# Reshaping a nanobody against SirA

The starting design is a 125-residue nanobody, modelled against two helical stretches and a nearby loop of the response regulator SirA from Cystobacterineae.

Target sequence: MYEPTRHRVSAFLVDARGKACPAPIIELAKALRTHASVELWADDPAAWADLEAFGQATGHRIEWPADTQPILRAVIDRAERP

Starting nanobody: QVQLVESGGGVVQTGDSLMLSCTVSGHTSSIPLMGWFRQTPRKQREFVAAIILDDDFSIYGNSVKGRFTVSRDNAKNMVYLRMNSLKPEDTAVYFCAVPRDIDIPEDEGDDSDYWGQGTQVTVSS

The two are predicted to dock like this:
Amino acid sequence: MYEPTRHRVSAFLVDARGKACPAPIIELAKALRTHASVELWADDPAAWADLEAFGQATGHRIEWPADTQPILRAVIDRAERP
Amino acid sequence: QVQLVESGGGVVQTGDSLMLSCTVSGHTSSIPLMGWFRQTPRKQREFVAAIILDDDFSIYGNSVKGRFTVSRDNAKNMVYLRMNSLKPEDTAVYFCAVPRDIDIPEDEGDDSDYWGQGTQVTVSS
Repeated sequence: MYEPTRHRVSAFLVDARGKACPAPIIELAKALRTHASVELWADDPAAWADLEAFGQATGHRIEWPADTQPILRAVIDRAERP
Repeated sequence: QVQLVESGGGVVQTGDSLMLSCTVSGHTSSIPLMGWFRQTPRKQREFVAAIILDDDFSIYGNSVKGRFTVSRDNAKNMVYLRMNSLKPEDTAVYFCAVPRDIDIPEDEGDDSDYWGQGTQVTVSS
């Protein structure tokens, strides 16, 4: 059974599993308005490419998971400089 | 109270381009994103494109990626959908929408809080 990582106290969780394009990225963008670090969970295959494009457009840093899996689990840090 | 007015629809030929406009008026000060959806008689409503206004970031449905472009004019509170390389399959009523609630428009009962009346796009073979 999955347990939340308590050692990542600075990341706000956005659980977008079961949600299709465009919802995972929209939820992520919303959370980043008020949280500097967000962990995104998504299982829509489109979410990988959408997140990459979002990071390139905004300058946010993306920590990709070490292993590729059906579920995307990434940490996004909001860019400090506009 | 938000009002949406779509315009720019019409009848065009396969391969043509068309630009739709959505004018947003009323209490617009907290709108985080705007989206385009389309409805055909044979299918359920399909997500087309959205723009996240604070980030100026656009996201597209797979069936239109590479052919359609969403953009905006902040001074006029307008959002545009430029549709290139149109196909008969793009024939639909196109709606713009503004989700008033910041909840995600992925809900199955997801009527964004505000919808326009729609504009017909017909692409002839």

Numbering runs sequentially along each chain, with no antibody scheme. All structures and outcomes here are computed predictions, not measurements.

The binder's CDR2 supplies most of the contact. Its Ile52 rests on target Ile26 and Ala29, its Asp55 on target Phe54 and Thr58, and its Phe57 on target Ile25, Ala53, Phe54 and Ala57. Binder Ile59 reaches target Cys21, Pro22, Ile25 and Asp50.

Around these, binder Leu33, Phe47 and Ile102 meet target Ile26, Pro22 and Lys30, respectively. Salt bridges join binder Asp54 to target Arg33 and binder Lys65 to target Asp50. Every change below is made in the binder.

## Pro32Phe/Asp54Arg

Problem: What happens with an aromatic ring in CDR1 and a reversed charge in CDR2?

Solution: Pro32Phe/Asp54Arg strengthens the modelled interaction and becomes the current lead. Pro32 had no stable contact, whereas Phe32 lies against target Ala29, Lys30 and Arg33. Position 54 trades its salt bridge for a positive charge near the equally positive Arg33. The ring's new packing plausibly outweighs that cost, though this mutant cannot separate the changes.

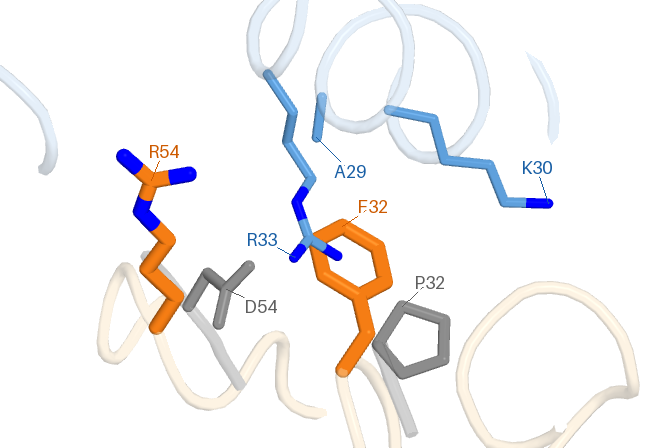
Pro32Phe/Asp54Arg beside target Ala29, Lys30 and Arg33, with old side chains gray, new ones orange and target residues blue. The close-ups each come from a single predicted structure, whose polar contacts are dashed; the text follows the consensus of the predictions, so the two can differ.

## Phe57Tyr

Problem: How does a hydroxyl on the ring at CDR2 position 57 fare?

Solution: Phe57Tyr is expected to hurt, so the current lead stays. Tyrosine keeps the ring's contacts with target Ala53, Phe54 and Ala57, but binder Ile59 loses target Asp50. A polar tip may fit awkwardly on this nonpolar patch.

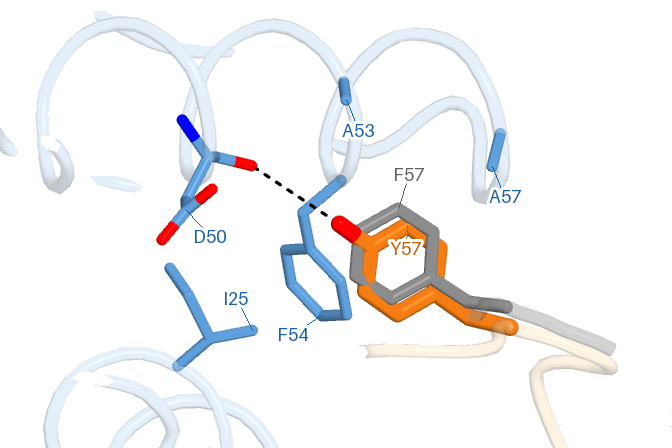
Phe57Tyr with target Ile25, Asp50, Ala53, Phe54 and Ala57.

## Phe32Gln/Ile52Trp

Problem: What comes of a polar residue at 32 together with a bulky one at 52?

Solution: Phe32Gln/Ile52Trp is a large predicted loss. Phe32 covered target Ala29, Lys30 and Arg33, and Ile52 touched target Ile26, but the mutant cannot be placed reliably. Lost ring packing, crowding by tryptophan or both could be responsible.

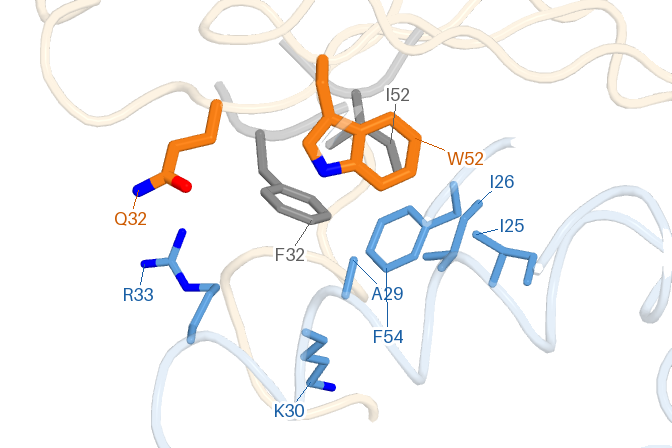
Phe32Gln/Ile52Trp with target Ile25, Ile26, Ala29, Lys30, Arg33 and Phe54.

## Ile59Phe

Problem: How does CDR2 respond to a ring in place of the branched chain at 59?

Solution: With Ile59Phe, the modelled interaction gets much weaker. The ring keeps target Pro22 and reaches Ile26 but gives up Cys21, Ile25 and Asp50. Binder Ile52 switches from target Ile26 to Phe54, and binder Lys65 loses its salt bridge. The extra bulk appears to displace its neighbors.

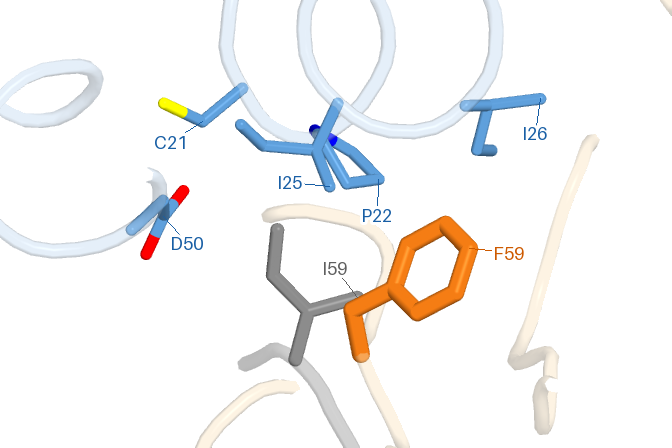
Ile59Phe with target Cys21, Pro22, Ile25, Ile26 and Asp50.

## Arg54Lys/Asp55Asn

Problem: What do two conservative changes, side by side in CDR2, do?

Solution: Arg54Lys/Asp55Asn is a poorer predicted binder. Lys54 leaves target Arg33 for Pro82. Asp55 rested on target Thr58, while Asn55 only grazes it and Ala57. Binder Phe57 gains target Ile25, but binder Ile52 loses Ile26. The loop seems to sit differently, and neither change can be blamed alone.

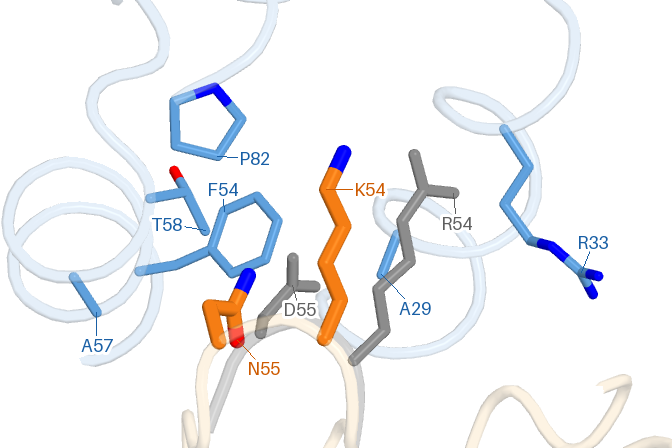
Arg54Lys/Asp55Asn with target Ala29, Arg33, Phe54, Ala57, Thr58 and Pro82.

## Asp101Asn

Problem: Does the negative charge at CDR3 position 101 matter?

Solution: Asp101Asn leaves predicted binding about level and is not carried forward. Neither side chain holds a lasting contact with the target, which probably explains the indifference.

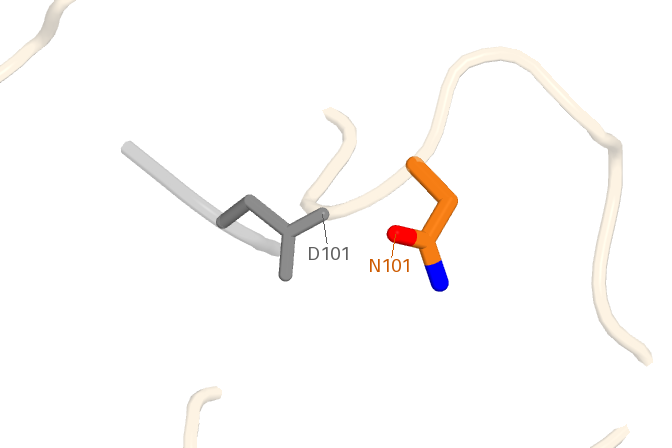
Asp101Asn, with the old binder laid onto the new pose and no target residue near enough to draw.

## Leu33Val

Problem: What is the effect of a shorter hydrophobic side chain at CDR1 position 33?

Solution: Leu33Val is a predicted gain and becomes the current lead. Valine touches target Ile26, as leucine did. Elsewhere, binder Phe57 picks up target Ile25, while binder Ile59 lets go of target Cys21 and Asp50. The smaller residue may let the nonpolar surfaces settle together, although this mixed exchange does not fully explain the result.

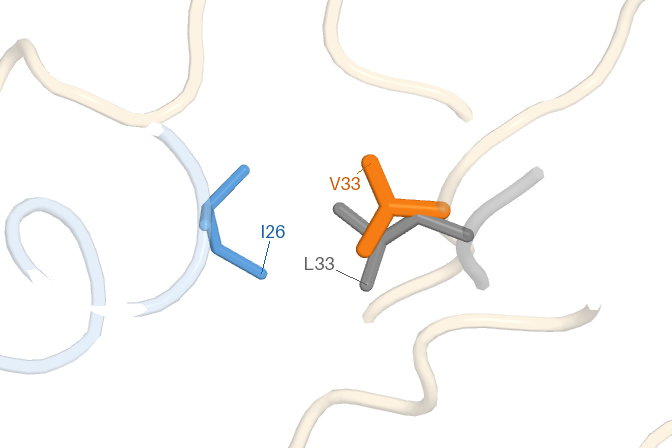
Leu33Val beside target Ile26.

## Ile52Leu/Asp107Val

Problem: What follows from moving the branch at 52 while removing a CDR3 charge?

Solution: Ile52Leu/Asp107Val weakens the modelled interaction. Leu52 keeps target Ile26 but exchanges Ala29 for Phe54, and binder Phe57 loses target Ile25. Position 107 has no persistent contact before or after. That makes the altered shape at 52 the likelier cause, though it is not isolated here.

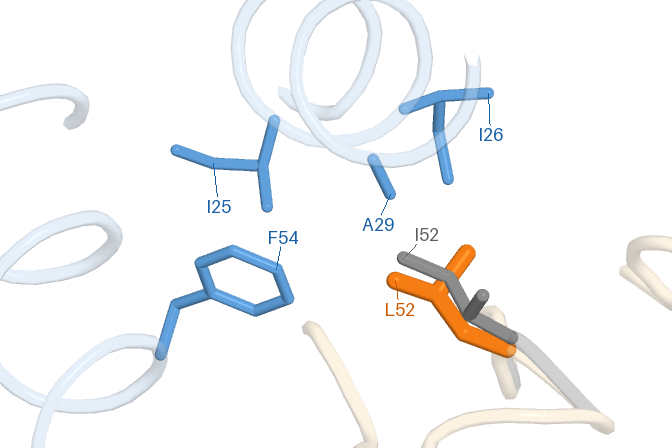
Ile52Leu with target Ile25, Ile26, Ala29 and Phe54.

## Arg54Gln

Problem: What happens when the binder residue facing target Arg33 is neutral?

Solution: Arg54Gln makes little predicted difference, and the current lead keeps arginine. Glutamine removes the clash of like charges, lies against target Arg33 and hydrogen-bonds to it. This looks favorable, so the contacts do not explain the tie. Surrounding water may soften both the repulsion and the bond.

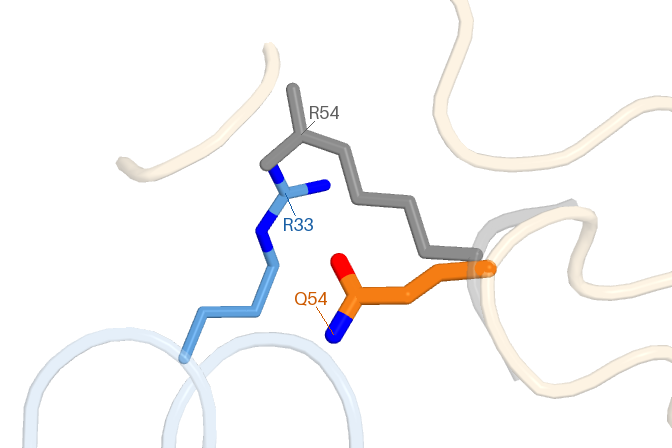
Arg54Gln beside target Arg33.

## Phe32Val

Problem: How does valine compare with the ring at position 32?

Solution: Phe32Val comes out as a predicted loss. Valine still meets target Lys30 and Arg33 but falls short of Ala29. This single change suggests that the ring earns its place by spanning the alanine and the nonpolar stems of those charged residues.

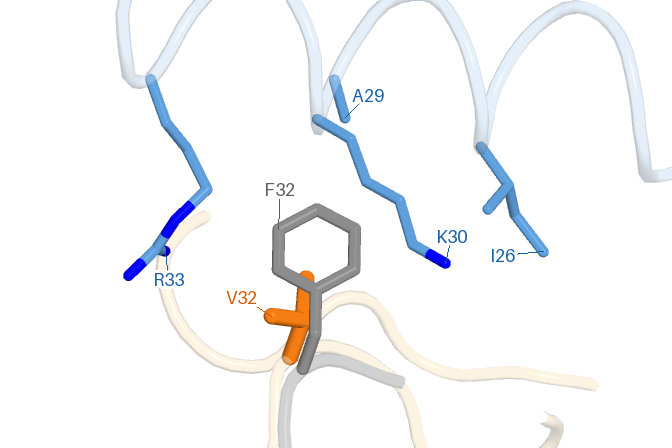
Phe32Val with target Ile26, Ala29, Lys30 and Arg33.

## Phe57Gln

Problem: What does a flexible, polar side chain do at position 57?

Solution: Phe57Gln is expected to hurt badly. The ring sat among target Ile25, Ala53, Phe54 and Ala57, and without it no trustworthy binding arrangement emerges. An amide is probably a poor substitute on such a hydrophobic surface.

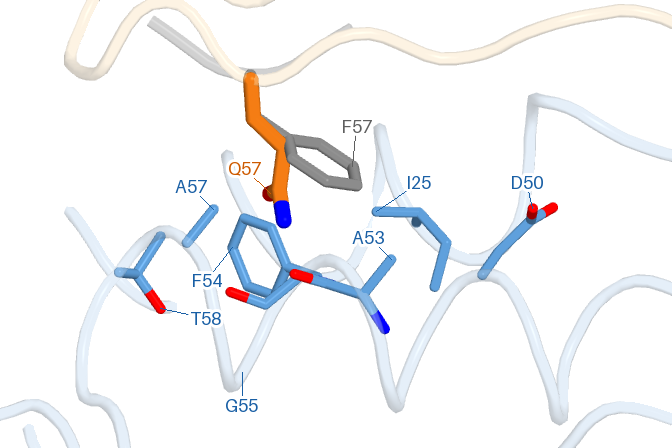
Phe57Gln laid onto the earlier design's pose, with target Ile25, Asp50, Ala53, Phe54, Gly55, Ala57 and Thr58.

## Asp103Tyr

Problem: What comes of an aromatic residue at CDR3 position 103?

Solution: Asp103Tyr leaves the modelled interaction essentially unchanged and is not kept. Aspartate only skimmed target Lys19, Ala23 and Glu27, and tyrosine just brushes Ile26. Neither seems close enough to contribute much.

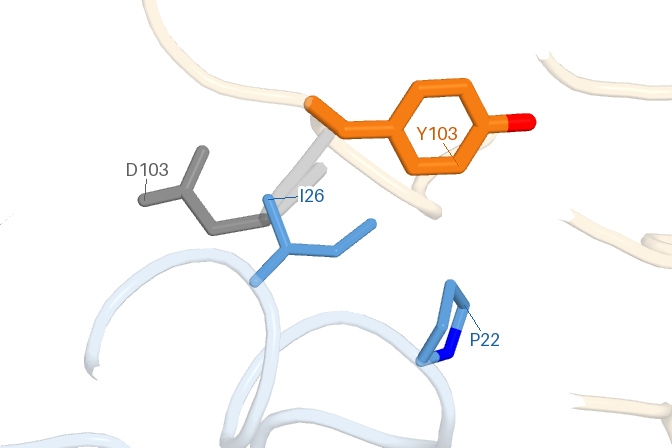
Asp103Tyr near target Pro22 and Ile26, with the old binder laid onto the new pose.

## Phe57Tyr alongside Val33

Problem: How does tyrosine at 57 fare now that the binder carries Val33?

Solution: Here Phe57Tyr gives a much poorer predicted binder. Tyrosine retains target Ala53, Phe54 and Ala57 and hydrogen-bonds to the backbone of that phenylalanine. However, it loses target Ile25, and binder Asp55 loses target Phe54. The bond apparently cannot repay the disturbed packing. This lead also had the Ile25 contact to lose, which may explain the steeper drop.

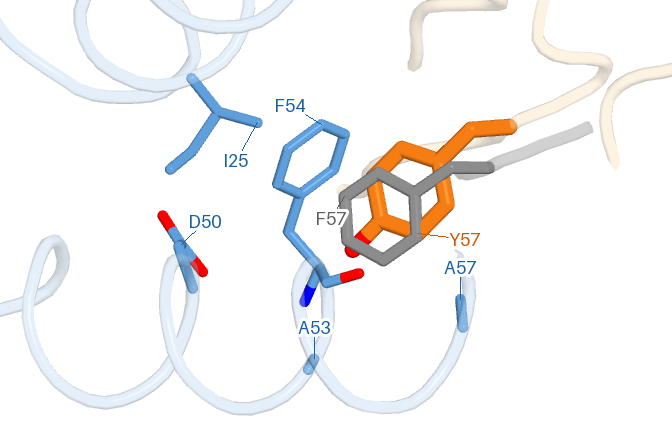
Phe57Tyr with target Ile25, Asp50, Ala53, Phe54 and Ala57.

## Asp55Phe

Problem: What happens when binder position 55 offers a ring to target Phe54?

Solution: Asp55Phe brings a large predicted loss. The ring touches target Phe54 and Thr58, just as aspartate did, while binder Phe57 slips off target Ile25. Bulk may distort the loop, but the contacts account only partly for so large an effect.

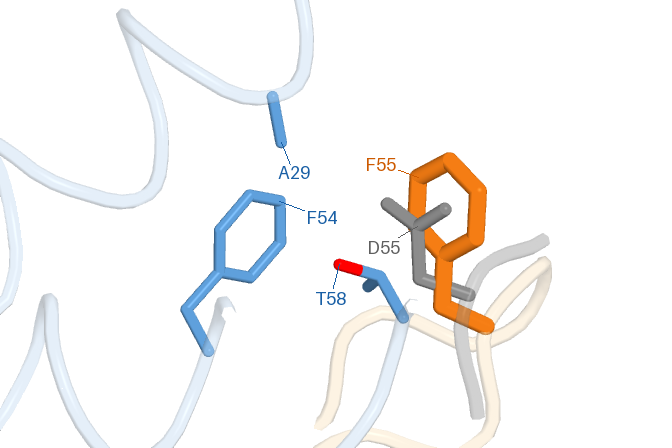
Asp55Phe with target Ala29, Phe54 and Thr58.

## Ile102Leu

Problem: Does the branching of the side chain at CDR3 position 102 matter?

Solution: With Ile102Leu, predicted binding holds roughly steady, and isoleucine stays. In the current lead Ile102 touches target Ile26, whereas leucine touches Pro22. One nonpolar contact seems to stand in for the other.

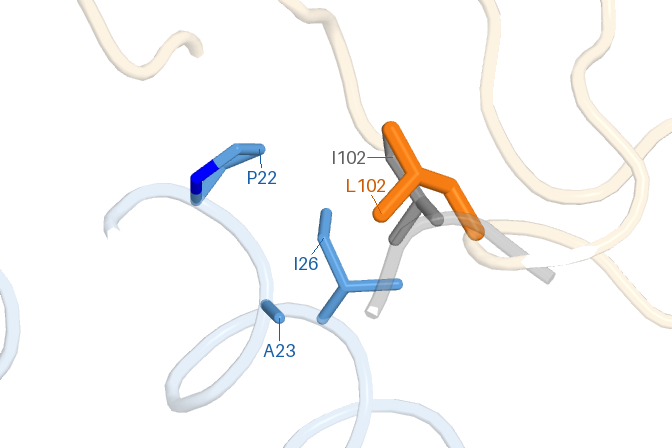
Ile102Leu with target Pro22, Ala23 and Ile26.

## Ile52Val

Problem: What does trimming one carbon from position 52 do?

Solution: Under Ile52Val, the modelled interaction gets weaker. Isoleucine sat against target Ile26 and Ala29, which valine scarcely reaches. Binder Ile59 regains target Cys21 and Asp50, but binder Asp55 loses target Phe54. Valine probably leaves this space underfilled.

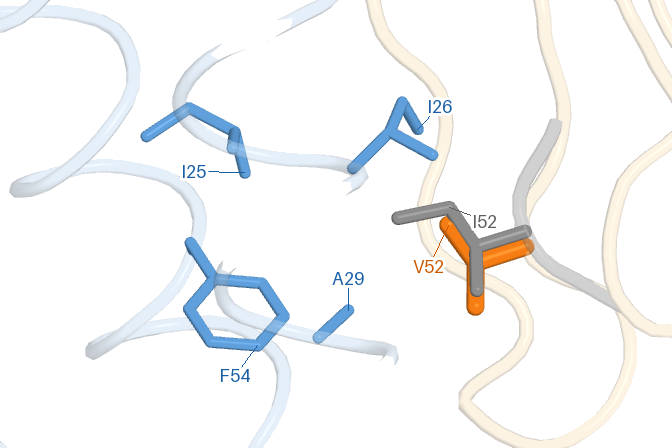
Ile52Val with target Ile25, Ile26, Ala29 and Phe54.

## Ile52Tyr/Phe57Met

Problem: What results from adding a ring at 52 while replacing the one at 57?

Solution: Ile52Tyr/Phe57Met is a far poorer predicted binder. The original pair covered target Ile25, Ile26, Ala29, Ala53, Phe54 and Ala57, but the mutant finds no dependable position. Tyrosine may crowd the site and methionine may lack the ring's flat face, though their effects cannot be separated.

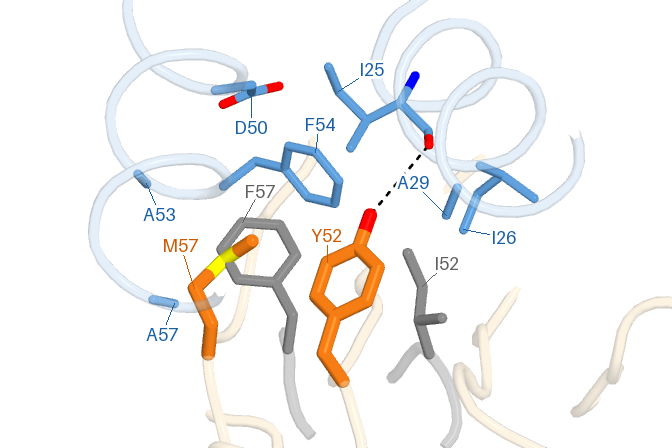
Ile52Tyr/Phe57Met with target Ile25, Ile26, Ala29, Asp50, Ala53, Phe54 and Ala57.

## The resulting design

The best design overall carries Pro32Phe/Leu33Val/Asp54Arg. It is a far better predicted binder than the start, with moderate confidence in the modelled interface.

Final nanobody: QVQLVESGGGVVQTGDSLMLSCTVSGHTSSIFVMGWFRQTPRKQREFVAAIILRDDFSIYGNSVKGRFTVSRDNAKNMVYLRMNSLKPEDTAVYFCAVPRDIDIPEDEGDDSDYWGQGTQVTVSS

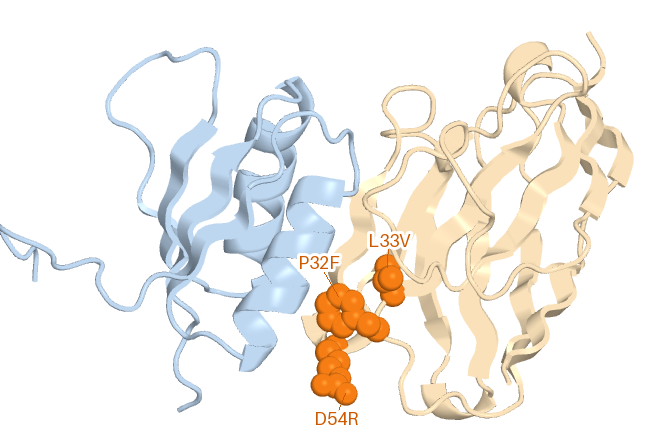
The final complex, with the target pale blue, the binder pale orange and side chains that differ from the start as orange spheres.

## What SirA wants from a binder

The predictions favor closely fitted hydrophobic side chains. Binder position 57 prefers phenylalanine against target Ile25, Ala53, Phe54 and Ala57. Position 52 suits isoleucine against target Ile26 and Ala29. In CDR1, phenylalanine at 32 spans target Ala29, Lys30 and Arg33, and compact valine at 33 meets Ile26. Isoleucine at 59 and aspartate at 55 are both favored over phenylalanine.

There is more freedom at binder position 54, where arginine and glutamine fare alike, and at CDR3 positions 101 to 103, where the changes tried make little predicted difference. Framework Phe47 and Lys65 remain in contact, but their importance is untested.

The predictions argue against polar groups at binder position 57, shrinking 32 or 52, and adding rings at 55 or 59. Rings at 52 also fare badly, though only tried alongside other changes. On this surface, a good nonpolar fit is expected to count for more than an added hydrogen bond.